User: A tyrosine on a loop stands out in the otherwise mostly helical site of this target, an ESAT-6-like protein from Clostridia. I have it paired with an 86-residue minibinder.

Target sequence: MASTIFDVTPEELESSATKIEGKTSEFTKAYNSIYTAVSDLRVTYKGEASDTFNQRIEGYKNDFSSAEKALKNYVQFLREYAAKMKSTENEIKSKASSLSVGQ

Starting binder: EEEEEEREERRRERKELREKFEESHEKQLDEHRKLLGIIRSFLDSIPEEKVEARKQARELLKGLEKVIKDKLEIAEEFLEALDALD

Folding the sequences together gives this model.
């Protein structure tokens, strides 16, 4: 049977991008809260173990930042793809309308 | 025919993006899970009589668990979106 080229509409893809964007915001809030909590804990619990822990945790900041940036790029990808789908659909409809009218 | 070849090329590009995403995602999850272990070990090292410090460490653990959960949900949504384009 004939294959289906698109199983999703541009609007559904934009909806997915919006969902991911919102979850990315929550991800960012969560990891920022981690470092706030680490700072608070360092005041409450002092010592060599605490200092070592803080040093190890600090080393992960770049990993969180890189993850956040990547997630934002994926959101952008989905939105650009949805825009391309709309543009392609409009071109097809315009060509089909021209054929119907002129011929 | 030419239009069909362009669509096939775009499908190949999406497949490569999916593979790149999955590889990067798994690598980041591995790093976050290592951090989870570090926090858990630290919590275990705090004497039980230091109630407030242990409470703060447990909240820190919960925070990282949410970070991991959010990352997993995002991956699921993104991969589902890519699958729908095939």
């Amino acid at each position: 049977m004939a294959s289906t080229i698109f199983d999703v509409t541009p609007e559904e893809l934009e909806s997915s991008a919006t969902k991911i964007e919102g979850k990315t915001s929550e991800f960012t809030k969560a990891y920022n809260s981690i470092y706030t909590a680490v700072s608070d804990l360092r005041v409450t619990y002092k010592g060599e173990a605490s200092d070592t822990f803080n040093q190890r945790i600090e080393g992960y900041k770049n990993d969180f930042s890189s993850a956040e940036k990547a997630l934002k790029n994926y959101v952008q990808f989905l939105r650009e793809y949805a825009a391309k789908m709309k543009s392609t659909e409009n071109e097809i409809k315009s060509k089909a309308s021209s054929l119907s009218v002129g011929q | 025919e030419e239009e069909e070849e362009e669509r096939e090329e775009r499908r190949r590009e999406r497949k490569e993006l999916r593979e790149k995403f999955e590889e990067s995602h798994e690598k980041q999850l591995d790093e976050h899970r290592k951090l989870l272990g570090i926090i858990r070990s630290f919590l275990d090292s705090i004497p039980e009589e230091k109630v407030e410090a242990r409470k703060q460490a447990r909240e820190l653990l919960k925070g990282l668990e949410k970070v991991i959960k959010d990352k997993l949900e995002i991956a699921e949504e993104f991969l589902e979106a890519l699958d729908a384009l095939d």

How do they fit together?

Reply: The structures and binding effects here all come from calculation, not experiment. The binder lays two helices along a largely hydrophobic face of the target, and its connecting loop meets that tyrosine, Y45. Every swap is in the binder, and each variant is compared with the working design, the best so far.

User: What does K50R do?

Reply: K50, in the binder's loop, rests against target Y45. The swap is predicted to be tolerated, so the working design is unchanged. Arginine keeps that contact and hydrogen-bonds to the backbone of target T44, perhaps gaining little because water competes for such bonds.

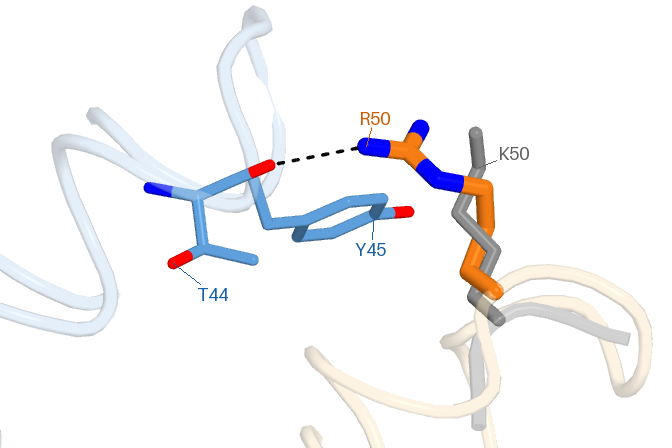
K50R beside target T44 and Y45, with the old side chain gray, the new one orange and target residues blue. Here and below, any dashes link polar atoms that lie close in one sampled model; the text goes by what most predictions agree on, which may be fewer bonds.

User: And Q56L with D70L?

Reply: Both lie on the binder's second helix. Q56 touches target L41 and hydrogen-bonds to T44, while D70 touches target F27 and sits near the similarly charged E26. The pair is predicted to be advantageous and enters the working design. L56 gives up the hydrogen bond but lies against target D40, L41 and T44, and L70 covers K23, E26 and F27. Added nonpolar contact and relief of charge repulsion probably help, though neither swap is isolated.

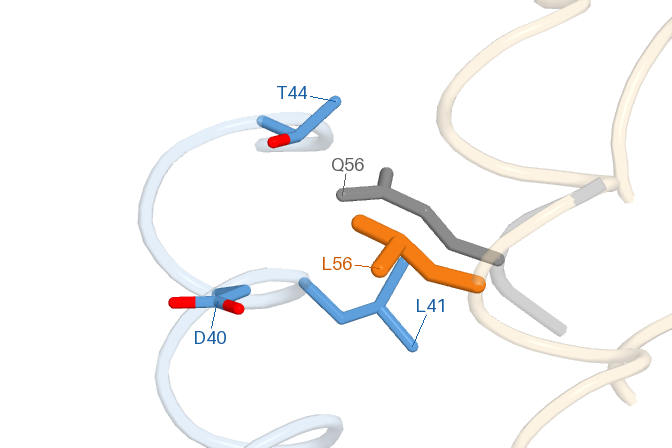
Q56L with target D40, L41 and T44.

User: What about L70M and A84S?

Reply: L70 spans target K23, E26 and F27, and A84, near the binder's end, touches target V8. This variant is predicted to be damaging and is dropped. Methionine loses K23, while serine still meets V8. A hydroxyl may suit that nonpolar neighbor poorly, but either swap could be responsible.

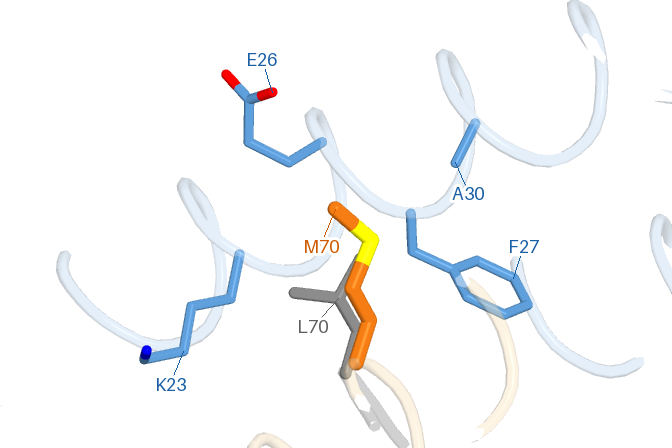
L70M with target K23, E26, F27 and A30.

User: How do I38W and F78V fare?

Reply: I38, on the first helix, contacts target F53, R56 and Y60. F78, on the second, nestles among target I20, Y74, F77 and L78. Together the swaps are predicted to be tolerated, and neither is kept. Tryptophan loses F53 and valine retains only I20, so the contacts do not explain the unchanged result.

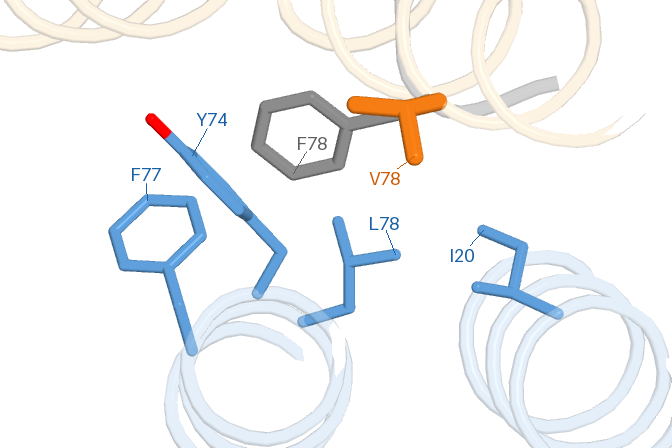
F78V with target I20, Y74, F77 and L78.

User: Suppose we make E31W and L60Y.

Reply: Binder E31 is close to the like charge of target D63, and binder L60 fits against target I34, A37, V38 and F53. The combination is predicted to be damaging, so it is set aside. Tryptophan meets target Y60, D63 and F64, while the new tyrosine trades target A37 for I57. Binder H32 and V67 both lose target F64, suggesting that the bulky rings disturb nearby packing.

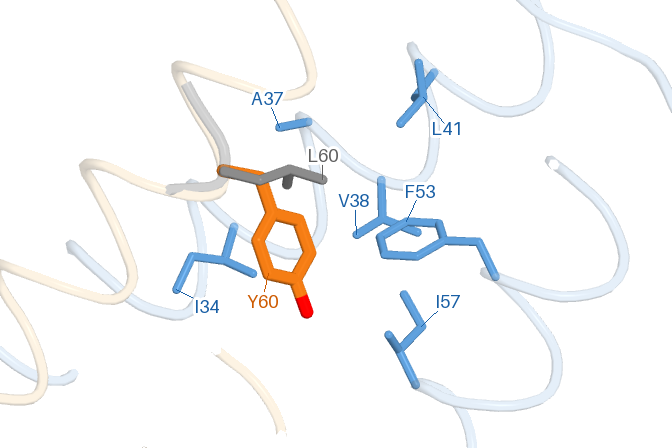
L60Y with target I34, A37, V38, L41, F53 and I57.

User: What happens with I46G, E73W and I74V?

Reply: Loop residue I46 leans on target Y45. On the second helix, E73 forms a salt bridge with target K23, and I74 touches target I20, K23 and L71. These swaps are predicted to be severely damaging, and the working design stays. Glycine loses Y45, tryptophan lies along target K19, I20 and K23 without the salt bridge, and valine no longer reaches K23. A looser loop and the lost charge pair may both contribute.

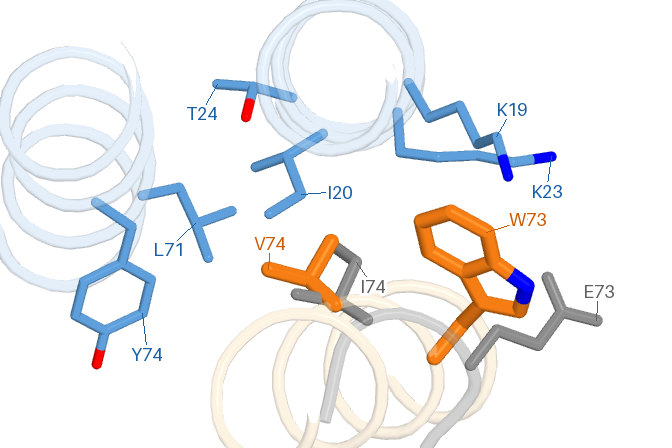
I74V and E73W with target K19, I20, K23, T24, L71 and Y74.

User: And L17Y plus S24D?

Reply: On the first helix, L17 contacts target F77 and S24 only grazes target Y74. The variant is predicted to be tolerated but is not adopted. Tyrosine still meets F77 and aspartate remains peripheral, which probably explains the small effect.

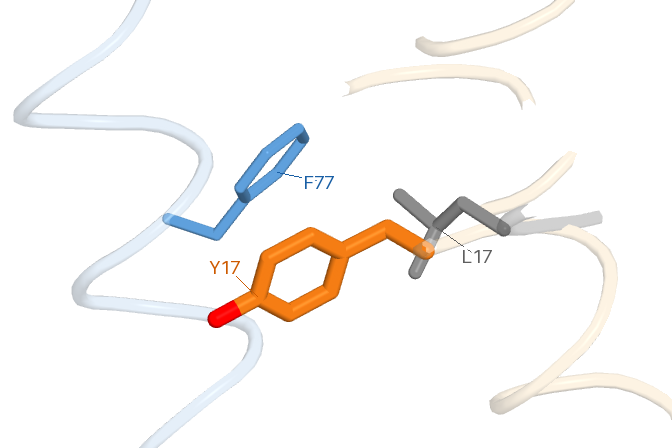
L17Y beside target F77.

User: What of E52R with K66V?

Reply: Both are on the second helix, where E52 brushes target T44 and K66 touches target A30. The prediction is that they are tolerated, and the working design stands. Arginine settles more fully against T44 and valine keeps A30, so neither original charge seems essential.

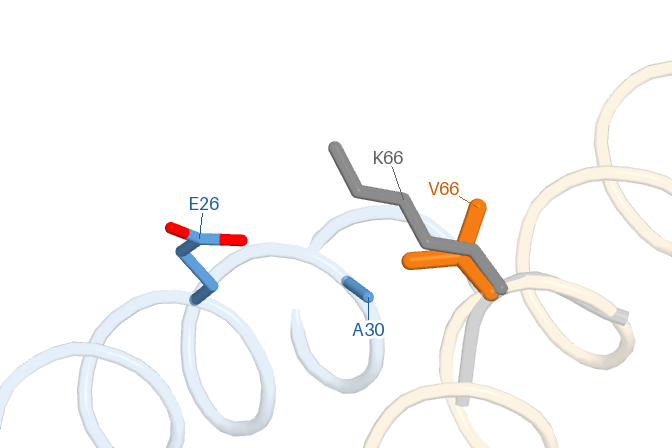
K66V with target E26 and A30.

User: How about I38L and S45D?

Reply: I38 lies against target F53, R56 and Y60, while S45, at the end of the first helix, skims target Y45. This pair is predicted to be tolerated, with nothing carried forward. Leucine loses Y60 and aspartate remains marginal. Since tryptophan also passed, binder position 38 appears to accept varied hydrophobic shapes.

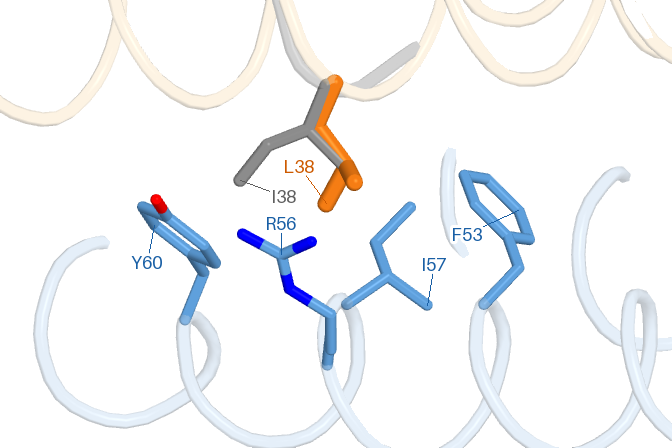
I38L with target F53, R56, I57 and Y60.

User: What do E52D and F78N do?

Reply: E52 has only glancing contact with target T44, whereas F78 sits among target I20, Y74, F77 and L78. The swaps are predicted to be heavily damaging and are discarded. Aspartate hardly changes the T44 contact. Asparagine keeps I20 and Y74, with a backbone hydrogen bond to the latter, but loses F77 and L78. Valine lost those too, so a polar group in a greasy pocket is the likelier problem, though E52D cannot be excluded.

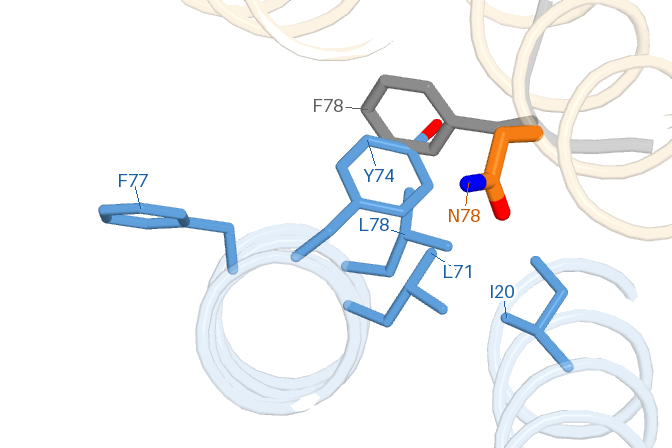
F78N with target I20, L71, Y74, F77 and L78.

User: What about R14Y, G63W and E77Y?

Reply: R14, on the first helix, hydrogen-bonds to target Y81. On the second, G63 is just within reach of target A30 and I34, and E77 touches target I20 and hydrogen-bonds to S16. As a set they are predicted to be tolerated, and none is retained. Position 14 loses steady contact, tryptophan covers target A30, S33 and I34, and the tyrosine at 77 meets target K19, I20 and K23. New packing may offset the lost hydrogen bonds.

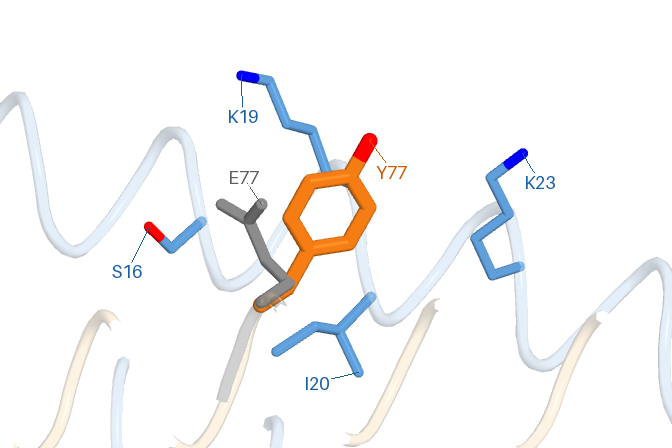
E77Y with target S16, K19, I20 and K23.

User: And L60M alone?

Reply: Binder L60 contacts target I34, A37, V38 and F53. Methionine here is predicted to be advantageous and joins the working design. It keeps all four and also reaches target L41, while binder L56 shifts from target T44 toward A37. Its flexible, unbranched chain probably follows this hydrophobic hollow better than leucine or a rigid tyrosine ring.

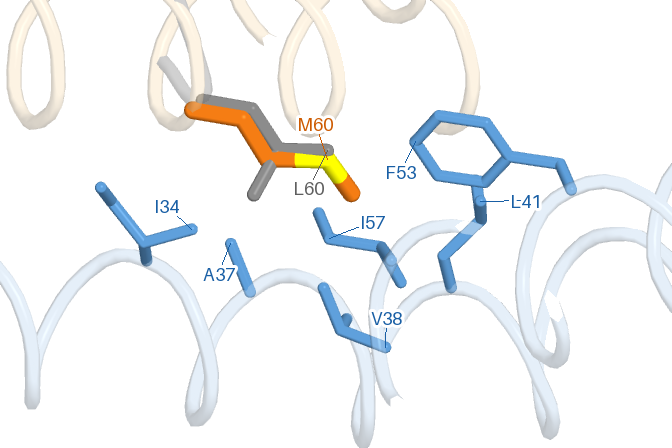
L60M with target I34, A37, V38, L41, F53 and I57.

User: How do H32Y, G63N and V67I fare?

Reply: H32, on the first helix, touches target F64. G63 skims target A30, S33 and I34, and V67 sits among target F27, A30, Y31 and F64. This variant is predicted to be advantageous and becomes the working design. Tyrosine contacts both F27 and F64, asparagine rests on A30 and I34, and isoleucine keeps valine's partners. Binder K66 also pairs with target E26. Fuller packing around the aromatic cluster is a plausible reason, but no single swap can take the credit.

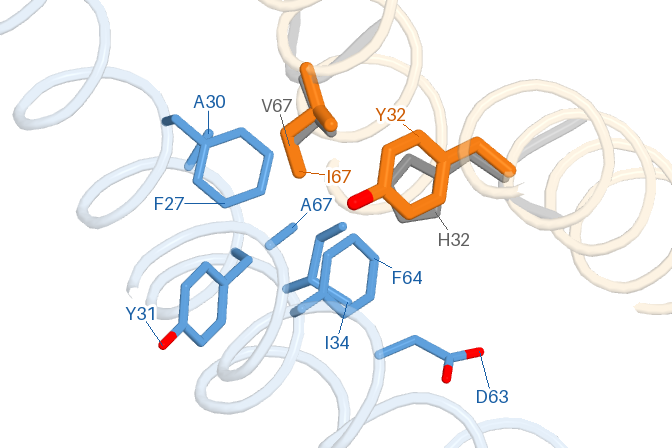
V67I and H32Y with target F27, A30, Y31, I34, D63, F64 and A67.

User: What about L64V, I67M and L70I?

Reply: Binder L64 touches target F64, I67 occupies the aromatic cluster, and L70 spans target K23, E26 and F27. The three are predicted to be tolerated, leaving the working design as it is. Valine loses F64 and merely grazes target I34, but the other two keep their partners, likely preserving enough hydrophobic cover.

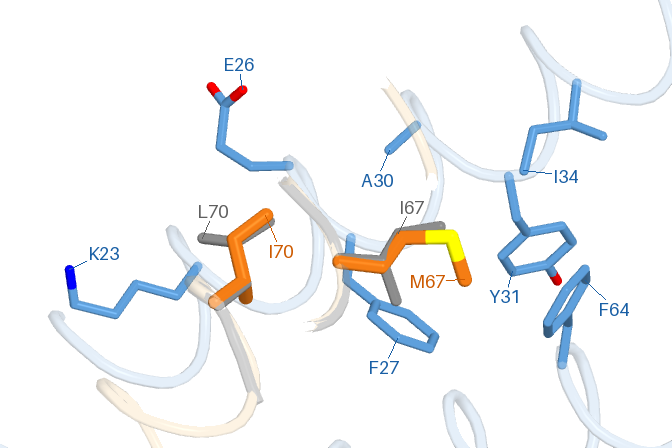
I67M and L70I with target K23, E26, F27, A30, Y31, I34 and F64.

User: And A53S with L70Y?

Reply: A53, early in the second helix, touches target Y45, and L70 lies across target K23, E26 and F27. These are predicted to be tolerated and are not kept. Serine adds hydrogen bonds to target T44, while tyrosine loses K23 and binder K66 loses its salt bridge. Gains and losses may cancel. The result also suggests that losing K23 does not by itself explain the L70M variant.

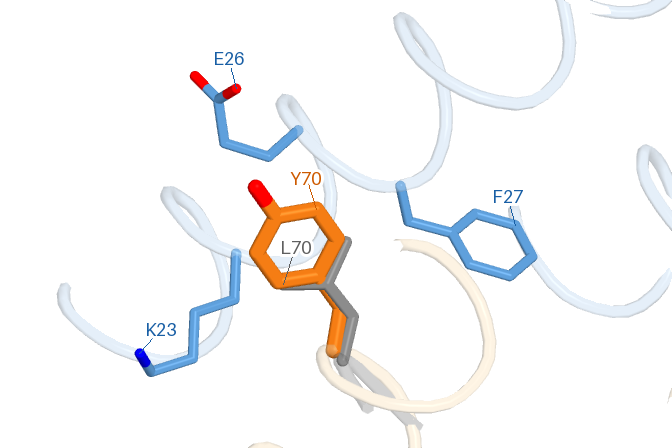
L70Y with target K23, E26 and F27.

User: What do E3N, L35A and G37K do?

Reply: Binder E3 and G37 make no lasting target contact, while L35, on the first helix, meets target I57, Y60 and F64. The variant is predicted to be tolerated, so the working design holds. Asparagine and lysine stay clear of the target, and alanine keeps only Y60. Binder I38 picks up target I57, perhaps compensating.

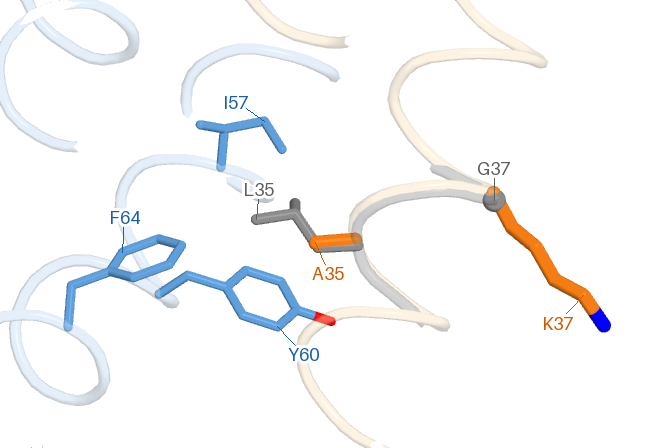
L35A and G37K with target I57, Y60 and F64.

User: Which design comes out best, and what does this target want?

Reply: The best carries H32Y, Q56L, L60M, G63N, V67I and D70L. It is predicted to bind far better than the start, with a confidently modelled interface.

Final binder: EEEEEEREERRRERKELREKFEESHEKQLDEYRKLLGIIRSFLDSIPEEKVEARKLAREMLKNLEKIIKLKLEIAEEFLEALDALD

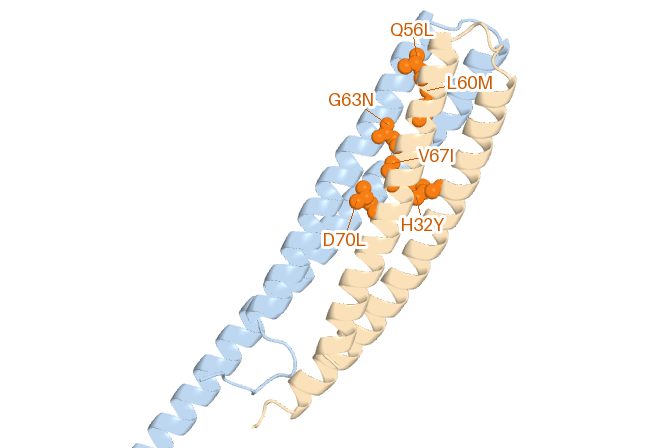
The final complex, with the target pale blue, the binder pale orange and side chains that differ from the start as orange spheres.

The predictions favor continuous nonpolar cover along the target's helices. The clearest case is flexible methionine at binder position 60, against target V38, L41 and F53. With evidence only from combined swaps, they also favor leucine at binder 56 and 70, tyrosine at 32, asparagine at 63 and a medium-sized hydrophobic residue at 67, facing target F27 and F64.

Toward the ends, they favor keeping binder F42 and I46 against target Y45, binder E73 paired with target K23, and nonpolar side chains at binder 74 and 78 near target I20. Binder positions 17, 35, 38 and 66 look more forgiving, and extra hydrogen bonds to target T44 bring no evident gain.

The changes to avoid, each seen only alongside others, are a polar residue at binder 78, large rings at 31 and 60, L70M with A84S, and stripping the loop's I46 contact while breaking the K23 salt bridge.